# Tuning a minibinder against a YbeD family protein

The target is a YbeD family protein from Aliamphritea, or possibly one domain of it: MSEQEAPKIEFPCADYPVKILGRSAPDYKEFVLDVVRKYDPALDVSKVVEQPSKKGNFTAIRIKMTAASAEALEAMHKEFMASGRVQMVM

The starting design is a 74-residue minibinder: SDEAFRYIGFPLLRARLNPTRESYREARASLERIARRLPDGSELVRAAARILERHENKPGNFEQVVDEISRLIQ

Predicted complex (target, then binder):
Amino acid sequence: MSEQEAPKIEFPCADYPVKILGRSAPDYKEFVLDVVRKYDPALDVSKVVEQPSKKGNFTAIRIKMTAASAEALEAMHKEFMASGRVQMVM
Amino acid sequence: SDEAFRYIGFPLLRARLNPTRESYREARASLERIARRLPDGSELVRAAARILERHENKPGNFEQVVDEISRLIQ
């Protein structure tokens, strides 16, 4: 019975799932992918899922990326938040 | 509100990278400190903190935490 810890993520980490939530816009998916490709140039776009919120005001982009390091993930999070278009990355 | 969500994502990153009871508790504490400083929207941040608390003894699949927090968003 596992009541303790999952394994620590080791880098590079393949298929690292990220959800990027922001206000809906026609170019939102393209915007998100342009940022992610800076950190994962080989991003597998076939696994990208676009999901509008119930009210339609927000859209989540779910991706699976190869994460090079904790520092790279932090930098990507900061770039998304600085864009003013993203409400949350998780 | 929309502004509250800007404060949730970054505290969760450490817990995802090293999913332990301690890292979940640290993320929860960070969210609770943030909620005390938000006159509006603190309920959403506190709800996210309660979700972390419910999973801190089983920190395995962080995707469940993500899914539960996502359901707070409309």

The binder meets the target mainly through its first and fourth helices. They cover a hydrophobic patch formed by target Leu21, Met88 and Met90, and the first helix also reaches target Ala70, Glu74, His77 and Met81.

All structures and binding effects here come from computation, and none is an experimental result. Each trial mutates the best binder so far, called the parent sequence, which is replaced only when a variant improves on it.

## 1. What do L17I and E63I do?

Binder Leu17, in the first helix, rests against target Tyr16 and Ala70 and shares a backbone hydrogen bond with target Ile9. Binder Glu63, in the fourth, grazes target Pro17.

Prediction: Affinity stays about the same, and the parent sequence is kept. Ile17 retains the backbone bond and meets target Phe11 and Ala70, while Ile63 finds no lasting partner. Isoleucine probably serves as a similarly sized, nonpolar substitute for leucine.

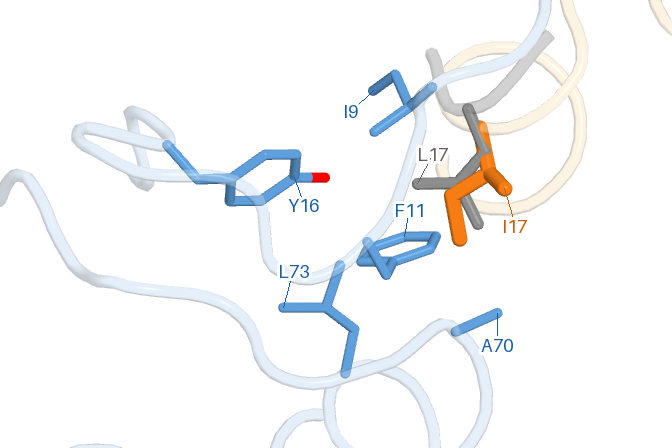
L17I near target Ile9, Phe11, Tyr16 and Ala70, with the old side chain in gray, the new one in orange and target residues in blue. Dashes in these pictures mark polar contacts in a single prediction; the text counts only contacts that most of the models share.

## 2. How do F10E and G60R affect binding?

Binder Phe10, in the first helix, lies against target Glu74 and His77. Gly60, in a binder loop, brushes target Ala6.

Prediction: The pair is expected to enhance affinity, and both mutations enter the parent sequence. Glu10 has no consistent contact, but Arg60 reaches target Glu5 and Ala6. A long, positive side chain may suit this acidic stretch, though neither mutation is tested alone.

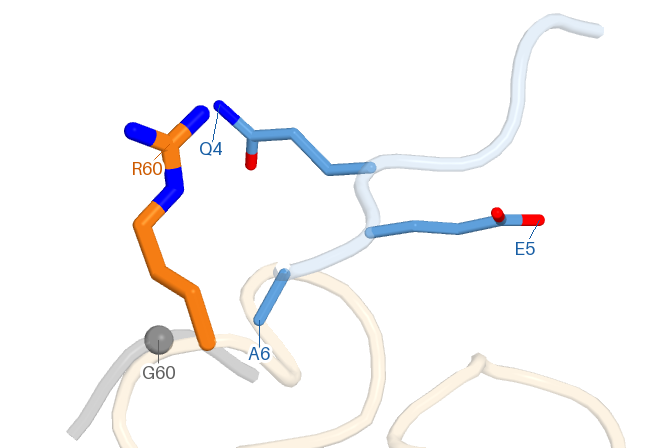
G60R beside target Gln4, Glu5 and Ala6.

## 3. What happens with E3G and L12E?

In the binder's first helix, Glu3 skims target Gln87 and Leu12 sits against target Met90.

Prediction: The variant is a far poorer predicted binder and is dropped. Its position on the target is too uncertain to read contacts from. Burying a charge against methionine is a likely cost, and glycine may also loosen the helix.

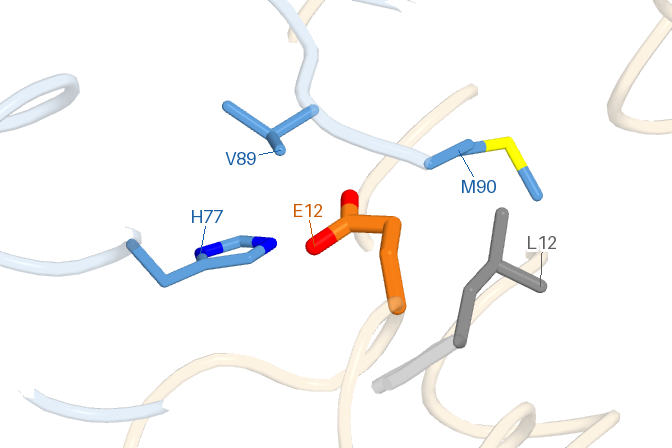
L12E with target His77, Val89 and Met90.

## 4. What about L17M and P19F?

Binder Leu17 now makes only light contacts, including target Ile9, Ala70 and Leu73. Pro19, in the following loop, leans on target Ala6.

Prediction: This pair is expected to reduce affinity and is discarded. Met17 fits against target Ala70 and Leu73, and Phe19 against target Ile9, while binder Pro59 leaves target Gln4. The new contacts look reasonable and do not explain the decline.

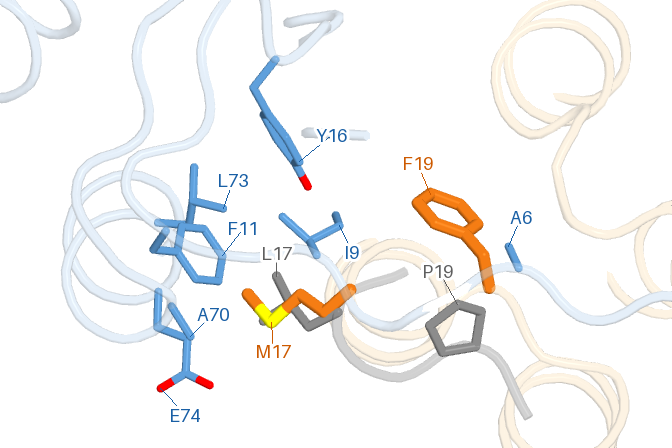
L17M and P19F among target Ala6, Ile9, Ala70 and Leu73.

## 5. How does the binder respond to F5Y and L17Y?

Binder Phe5, early in the first helix, covers target Met88. Leu17 sits loosely near target Ala70 and Leu73.

Prediction: The variant is predicted to bind worse, so the parent sequence stays. Tyr5 shifts to target Phe58, and Tyr17 meets target Leu73 and hydrogen-bonds to the backbone of target Glu74. Leaving Met88 may be costly, as may the extra bulk at position 17.

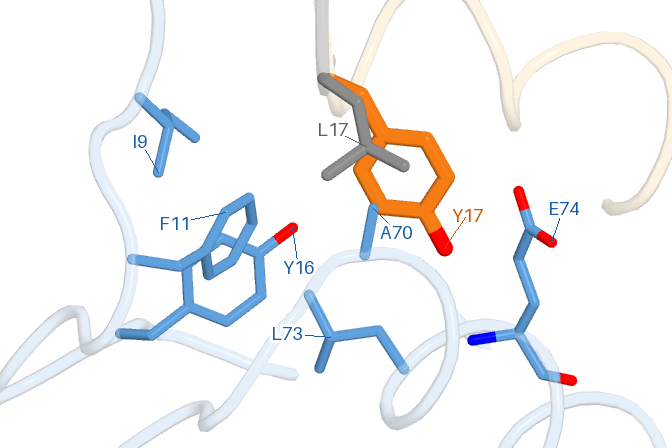
L17Y near target Tyr16, Leu73 and Glu74.

## 6. What do L17K and K58S change?

Binder Leu17 borders the largely nonpolar surface of target Ile9, Phe11 and Leu73. Lys58, in a binder loop, touches target Gln4.

Prediction: Affinity is expected to fall, and neither mutation is kept. Lys17 only grazes target Ile9, and Ser58 makes no regular contact. Binder Leu13 and Ile69 also lose their hold on target Glu74 and Met90, respectively. A charge at position 17 may unsettle the surrounding fit.

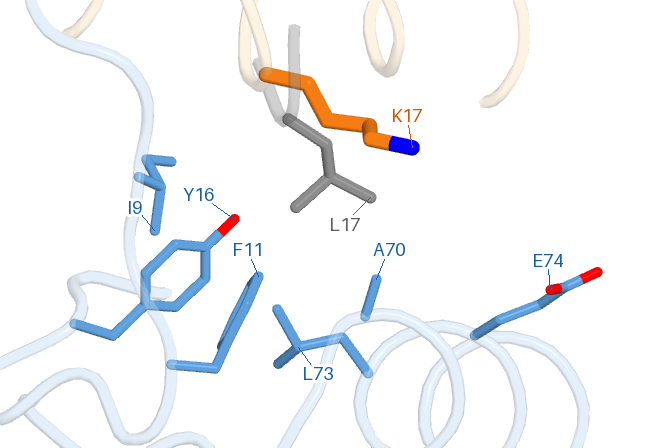
L17K near target Ile9, Phe11 and Ala70.

## 7. What is the effect of R6Y and I73M?

Binder Arg6, in the first helix, lies along target Met81 and hydrogen-bonds to the backbone of target Met81, Val86 and Gln87. Binder Ile73, in the fourth, contacts target Leu21 and Met88.

Prediction: The result is a poorer predicted binder and is set aside. Met73 keeps the same partners. Tyr6 touches target Met81 and bonds to Gln87, but the bonds to Met81 and Val86 disappear. Arginine, with several hydrogen-bond donors, probably suits those backbone oxygens better.

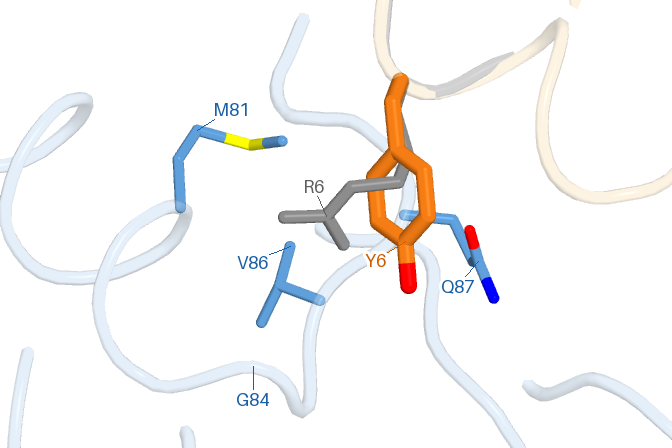
R6Y beside target Met81, Val86 and Gln87.

## 8. What follows from D2R and L17R?

Binder Asp2, at the start of the first helix, forms a salt bridge with target Arg23 and touches target Phe58. Leu17 lightly contacts the surface around target Ile9 and Ala70.

Prediction: The pair is expected to reduce affinity and is not retained. Arg2 gives up the salt bridge and just reaches target Gln87. Arg17 lies against target Phe11 and Ala70, and binder Leu13 loses target Glu74. As with lysine, charge may be unwelcome at position 17, though the two effects cannot be separated.

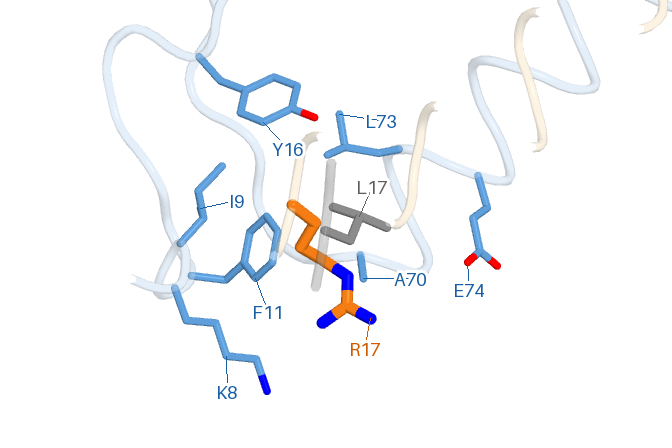
L17R among target Ile9, Phe11 and Ala70.

## 9. How do L17K and K58R fare?

The same binder positions as in trial 6 change: Leu17, near target Ile9 and Ala70, and Lys58, against target Gln4.

Prediction: This variant is predicted to bind worse, leaving the parent sequence in place. Lys17 brushes target Ile9 and Ala70, and Arg58 has no stable partner. Lysine at position 17 is the shared mutation and a likely cause, although both variants also lose position 58's contact.

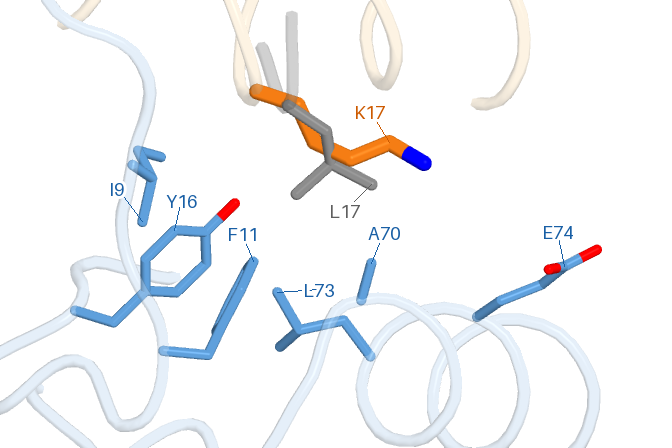
L17K with target Ile9, Tyr16 and Ala70.

## 10. What happens with F5D and L13T?

Both sites lie in the binder's first helix, Phe5 against target Met88 and Leu13 against target Glu74 and His77.

Prediction: Affinity is expected to drop sharply, and the variant is discarded. No reliable binding arrangement emerges. Replacing two hydrophobic side chains with smaller polar ones probably removes much of the helix's grip.

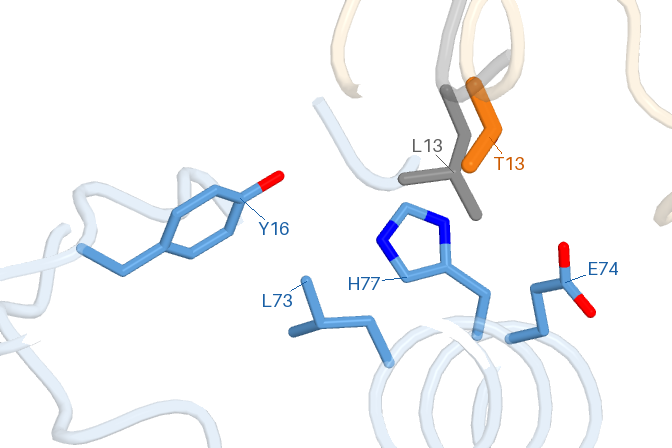
L13T, with the variant overlaid on the earlier design's pose, near target Leu73, Glu74 and His77.

## 11. What do D2N and N57G do?

Binder Asp2 pairs with target Arg23 and contacts target Phe58. Asn57, in a binder loop, skims target Gln4.

Prediction: Binding is essentially unchanged, and so is the parent sequence. Asn2 only grazes target Arg23 and Gln87, and Gly57 has no regular contact. The salt bridge seems dispensable, which suggests that its loss is not the main problem in trial 8.

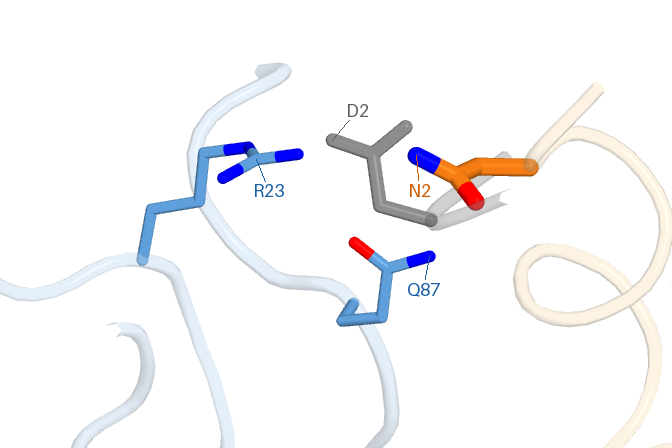
D2N, with the old binder overlaid on the new pose, beside target Arg23 and Gln87.

## 12. What is the effect of E3L and Q74L?

Binder Glu3 lightly touches target Gln87, and Gln74, the binder's last residue, brushes target Lys54.

Prediction: The variant binds about as well as the parent sequence and is not adopted. Leu3 finds no consistent partner. Leu74 nestles against target Leu21, Ser53 and Ala60 and forms a backbone hydrogen bond with target Lys54. Binder Glu22 comes close to target Glu5, and their repulsion may offset any gain.

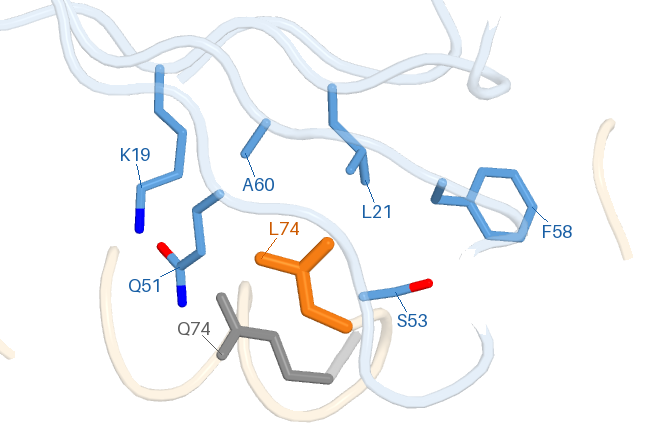
Q74L among target Leu21, Ser53 and Ala60.

## 13. What about K58Q and I73V?

Binder Lys58 rests on target Gln4, and binder Ile73 on target Leu21 and Met88.

Prediction: Affinity holds roughly steady, so the parent sequence stands. Gln58 loses the contact, while Val73 keeps both partners, suggesting that a smaller branched side chain suffices. Position 58's contact appears to matter little, which strengthens the case against L17K in trials 6 and 9.

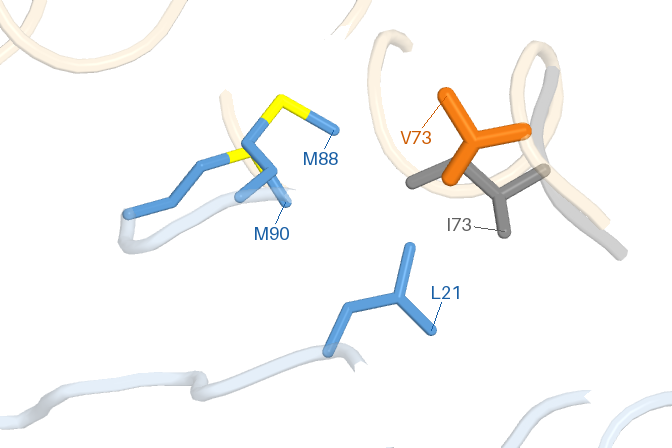
I73V beside target Leu21, Met88 and Met90.

## 14. How do R14Y and P19L affect binding?

Binder Arg14, in the first helix, has no lasting contact with the target. Binder Pro19 lies against target Ala6.

Prediction: The variant is a better predicted binder and becomes the parent sequence. Tyr14 also stays clear of the target, Leu19 merely grazes target Ile9, and binder Pro59 leaves target Gln4. These contacts do not account for the improvement.

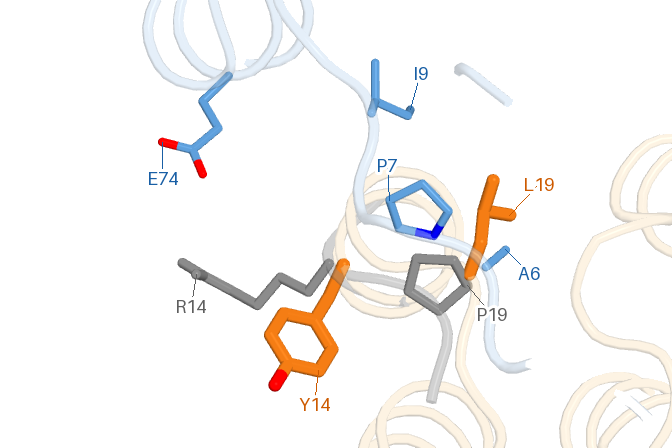
P19L and R14Y with target Ala6, Pro7, Ile9 and Glu74.

## 15. What follows from D2R and F5L?

Binder Asp2 now only brushes target Gln87, while binder Phe5 lies against target Gln87 and Met88.

Prediction: The pair is expected to enhance affinity greatly, and both mutations are carried forward. Arg2 lies along target Phe58 and hydrogen-bonds to target Gln87, and Leu5 keeps both of phenylalanine's partners. Binder Ile73 loses target Met88. The smaller leucine may let arginine settle in a way it does not in trial 8, but neither mutation can be credited alone.

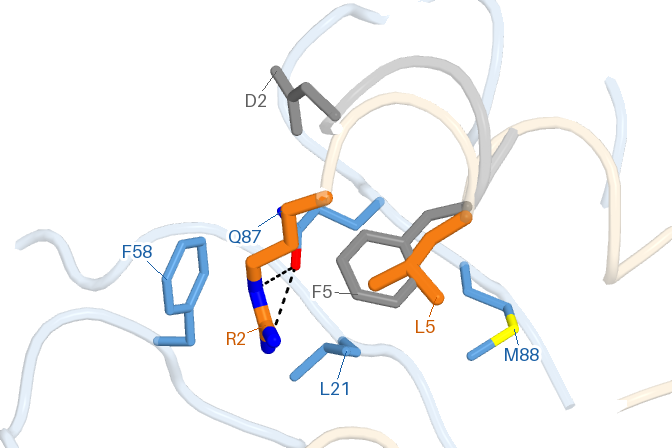
F5L and D2R among target Leu21, Phe58, Gln87 and Met88.

## 16. What do L13M and L17W change?

Binder Leu13 sits against target Glu74 and His77, and binder Leu17 against target Ala70.

Prediction: The variant is predicted to bind far worse and is dropped. Met13 adds target Leu73, and Trp17 spreads across target Tyr16, Ala70, Leu73 and Glu74, hydrogen-bonding to Tyr16. However, binder Arg2 loses its bond to target Gln87. The added bulk may shift the helix at the expense of its other end.

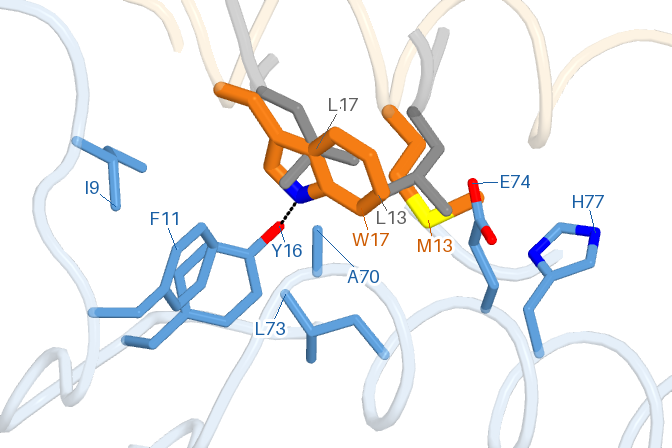
L17W and L13M near target Tyr16, Leu73, Glu74 and His77.

## 17. How do R2A and V66A fare?

Binder Arg2 contacts target Phe58 and bonds to target Gln87. Binder Val66, in the fourth helix, touches target Met90.

Prediction: A large loss of affinity is expected, and the parent sequence is retained. The alanines still reach Phe58 and Met90, but the Gln87 bond is gone, as is the one from binder Ser70 to target Lys19. Those lost bonds and thinner hydrophobic coverage probably outweigh a new salt bridge between binder Asp67 and target Lys19.

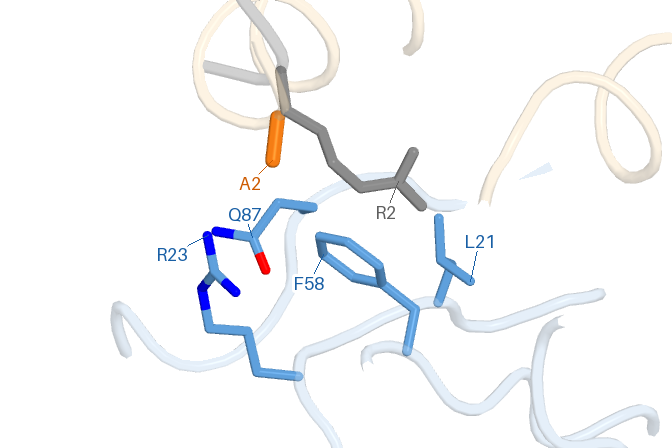
R2A beside target Arg23, Phe58 and Gln87.

## 18. What happens with L13M and I69V?

Binder Leu13 contacts target Glu74 and His77, and Ile69, in the binder's fourth helix, meets target Met90.

Prediction: The variant is a poorer predicted binder and is set aside. Met13 keeps both partners and Val69 touches target Met88 and Met90, but binder Leu17 comes away from target Ala70. With trial 16, this suggests that flexible methionine fits position 13 less well than leucine, though it is never tested alone.

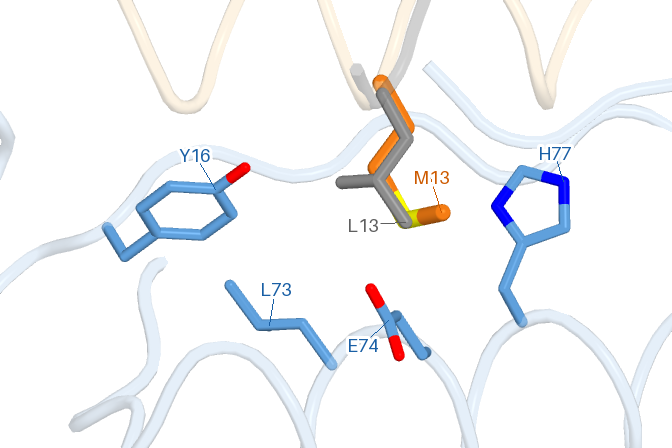
L13M with target Leu73, Glu74 and His77.

## 19. What do L5M and L13V do?

Binder Leu5 rests against target Gln87 and Met88, and binder Leu13 against target Glu74 and His77.

Prediction: The pair is expected to reduce affinity substantially, so neither is kept. Met5 preserves its contacts, but Val13 only skims target His77 and Val89, and binder Arg2 loses its bond to target Gln87. Valine is probably too short here, and methionine may disturb the fit around Arg2.

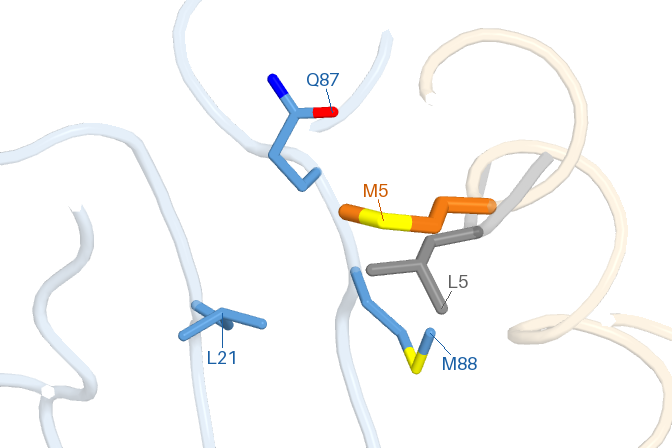
L5M near target Leu21, Gln87 and Met88.

## The final design

The best design overall comes from trial 15: SREALRYIGEPLLYARLNLTRESYREARASLERIARRLPDGSELVRAAARILERHENKPRNFEQVVDEISRLIQ

It carries D2R, F5L, F10E, R14Y, P19L and G60R. Its interface is modelled with confidence, and it is predicted to bind far better than the starting design.

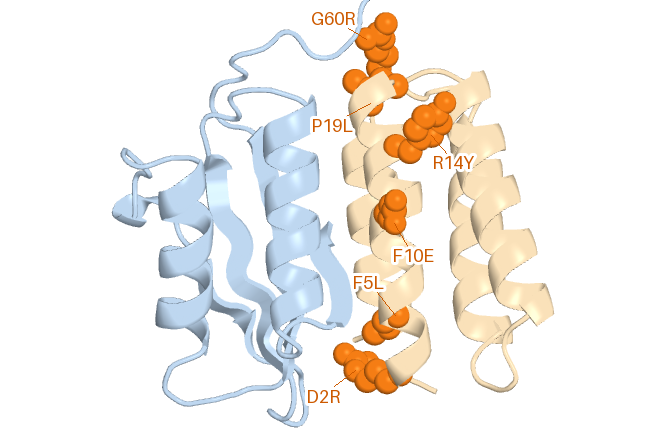
The whole final complex, with the target in pale blue, the binder in pale orange and side chains that differ from the start as orange spheres.

## What this target wants from a binder

The predictions favor nonpolar coverage of target Leu21, Met88 and Met90, supplied by binder Leu5, Ile8, Leu12, Val66, Ile69 and Ile73. Further along the first helix, they favor leucine at position 13, against target Glu74 and His77, and leucine or possibly isoleucine at position 17, near target Ala70.

Polar contacts frame this core. Binder Arg2, when paired with Leu5, hydrogen-bonds to target Gln87, binder Arg6 bonds to that residue's backbone, and binder Ser70 bonds to target Lys19. Binder Arg60 reaches the target's N-terminal loop, while positions 57, 58 and 74 appear tolerant.

The predictions disfavor acidic residues at binder positions 5 and 12, charged or aromatic residues at 17, replacing Leu13 or Arg6, and trimming Arg2 and Val66 to alanine. Because mutations come in pairs, each single-position preference is an inference. Extra contacts alone are a poor guide, and the favored designs cover the hydrophobic patch with moderately sized side chains while preserving the hydrogen bonds around it.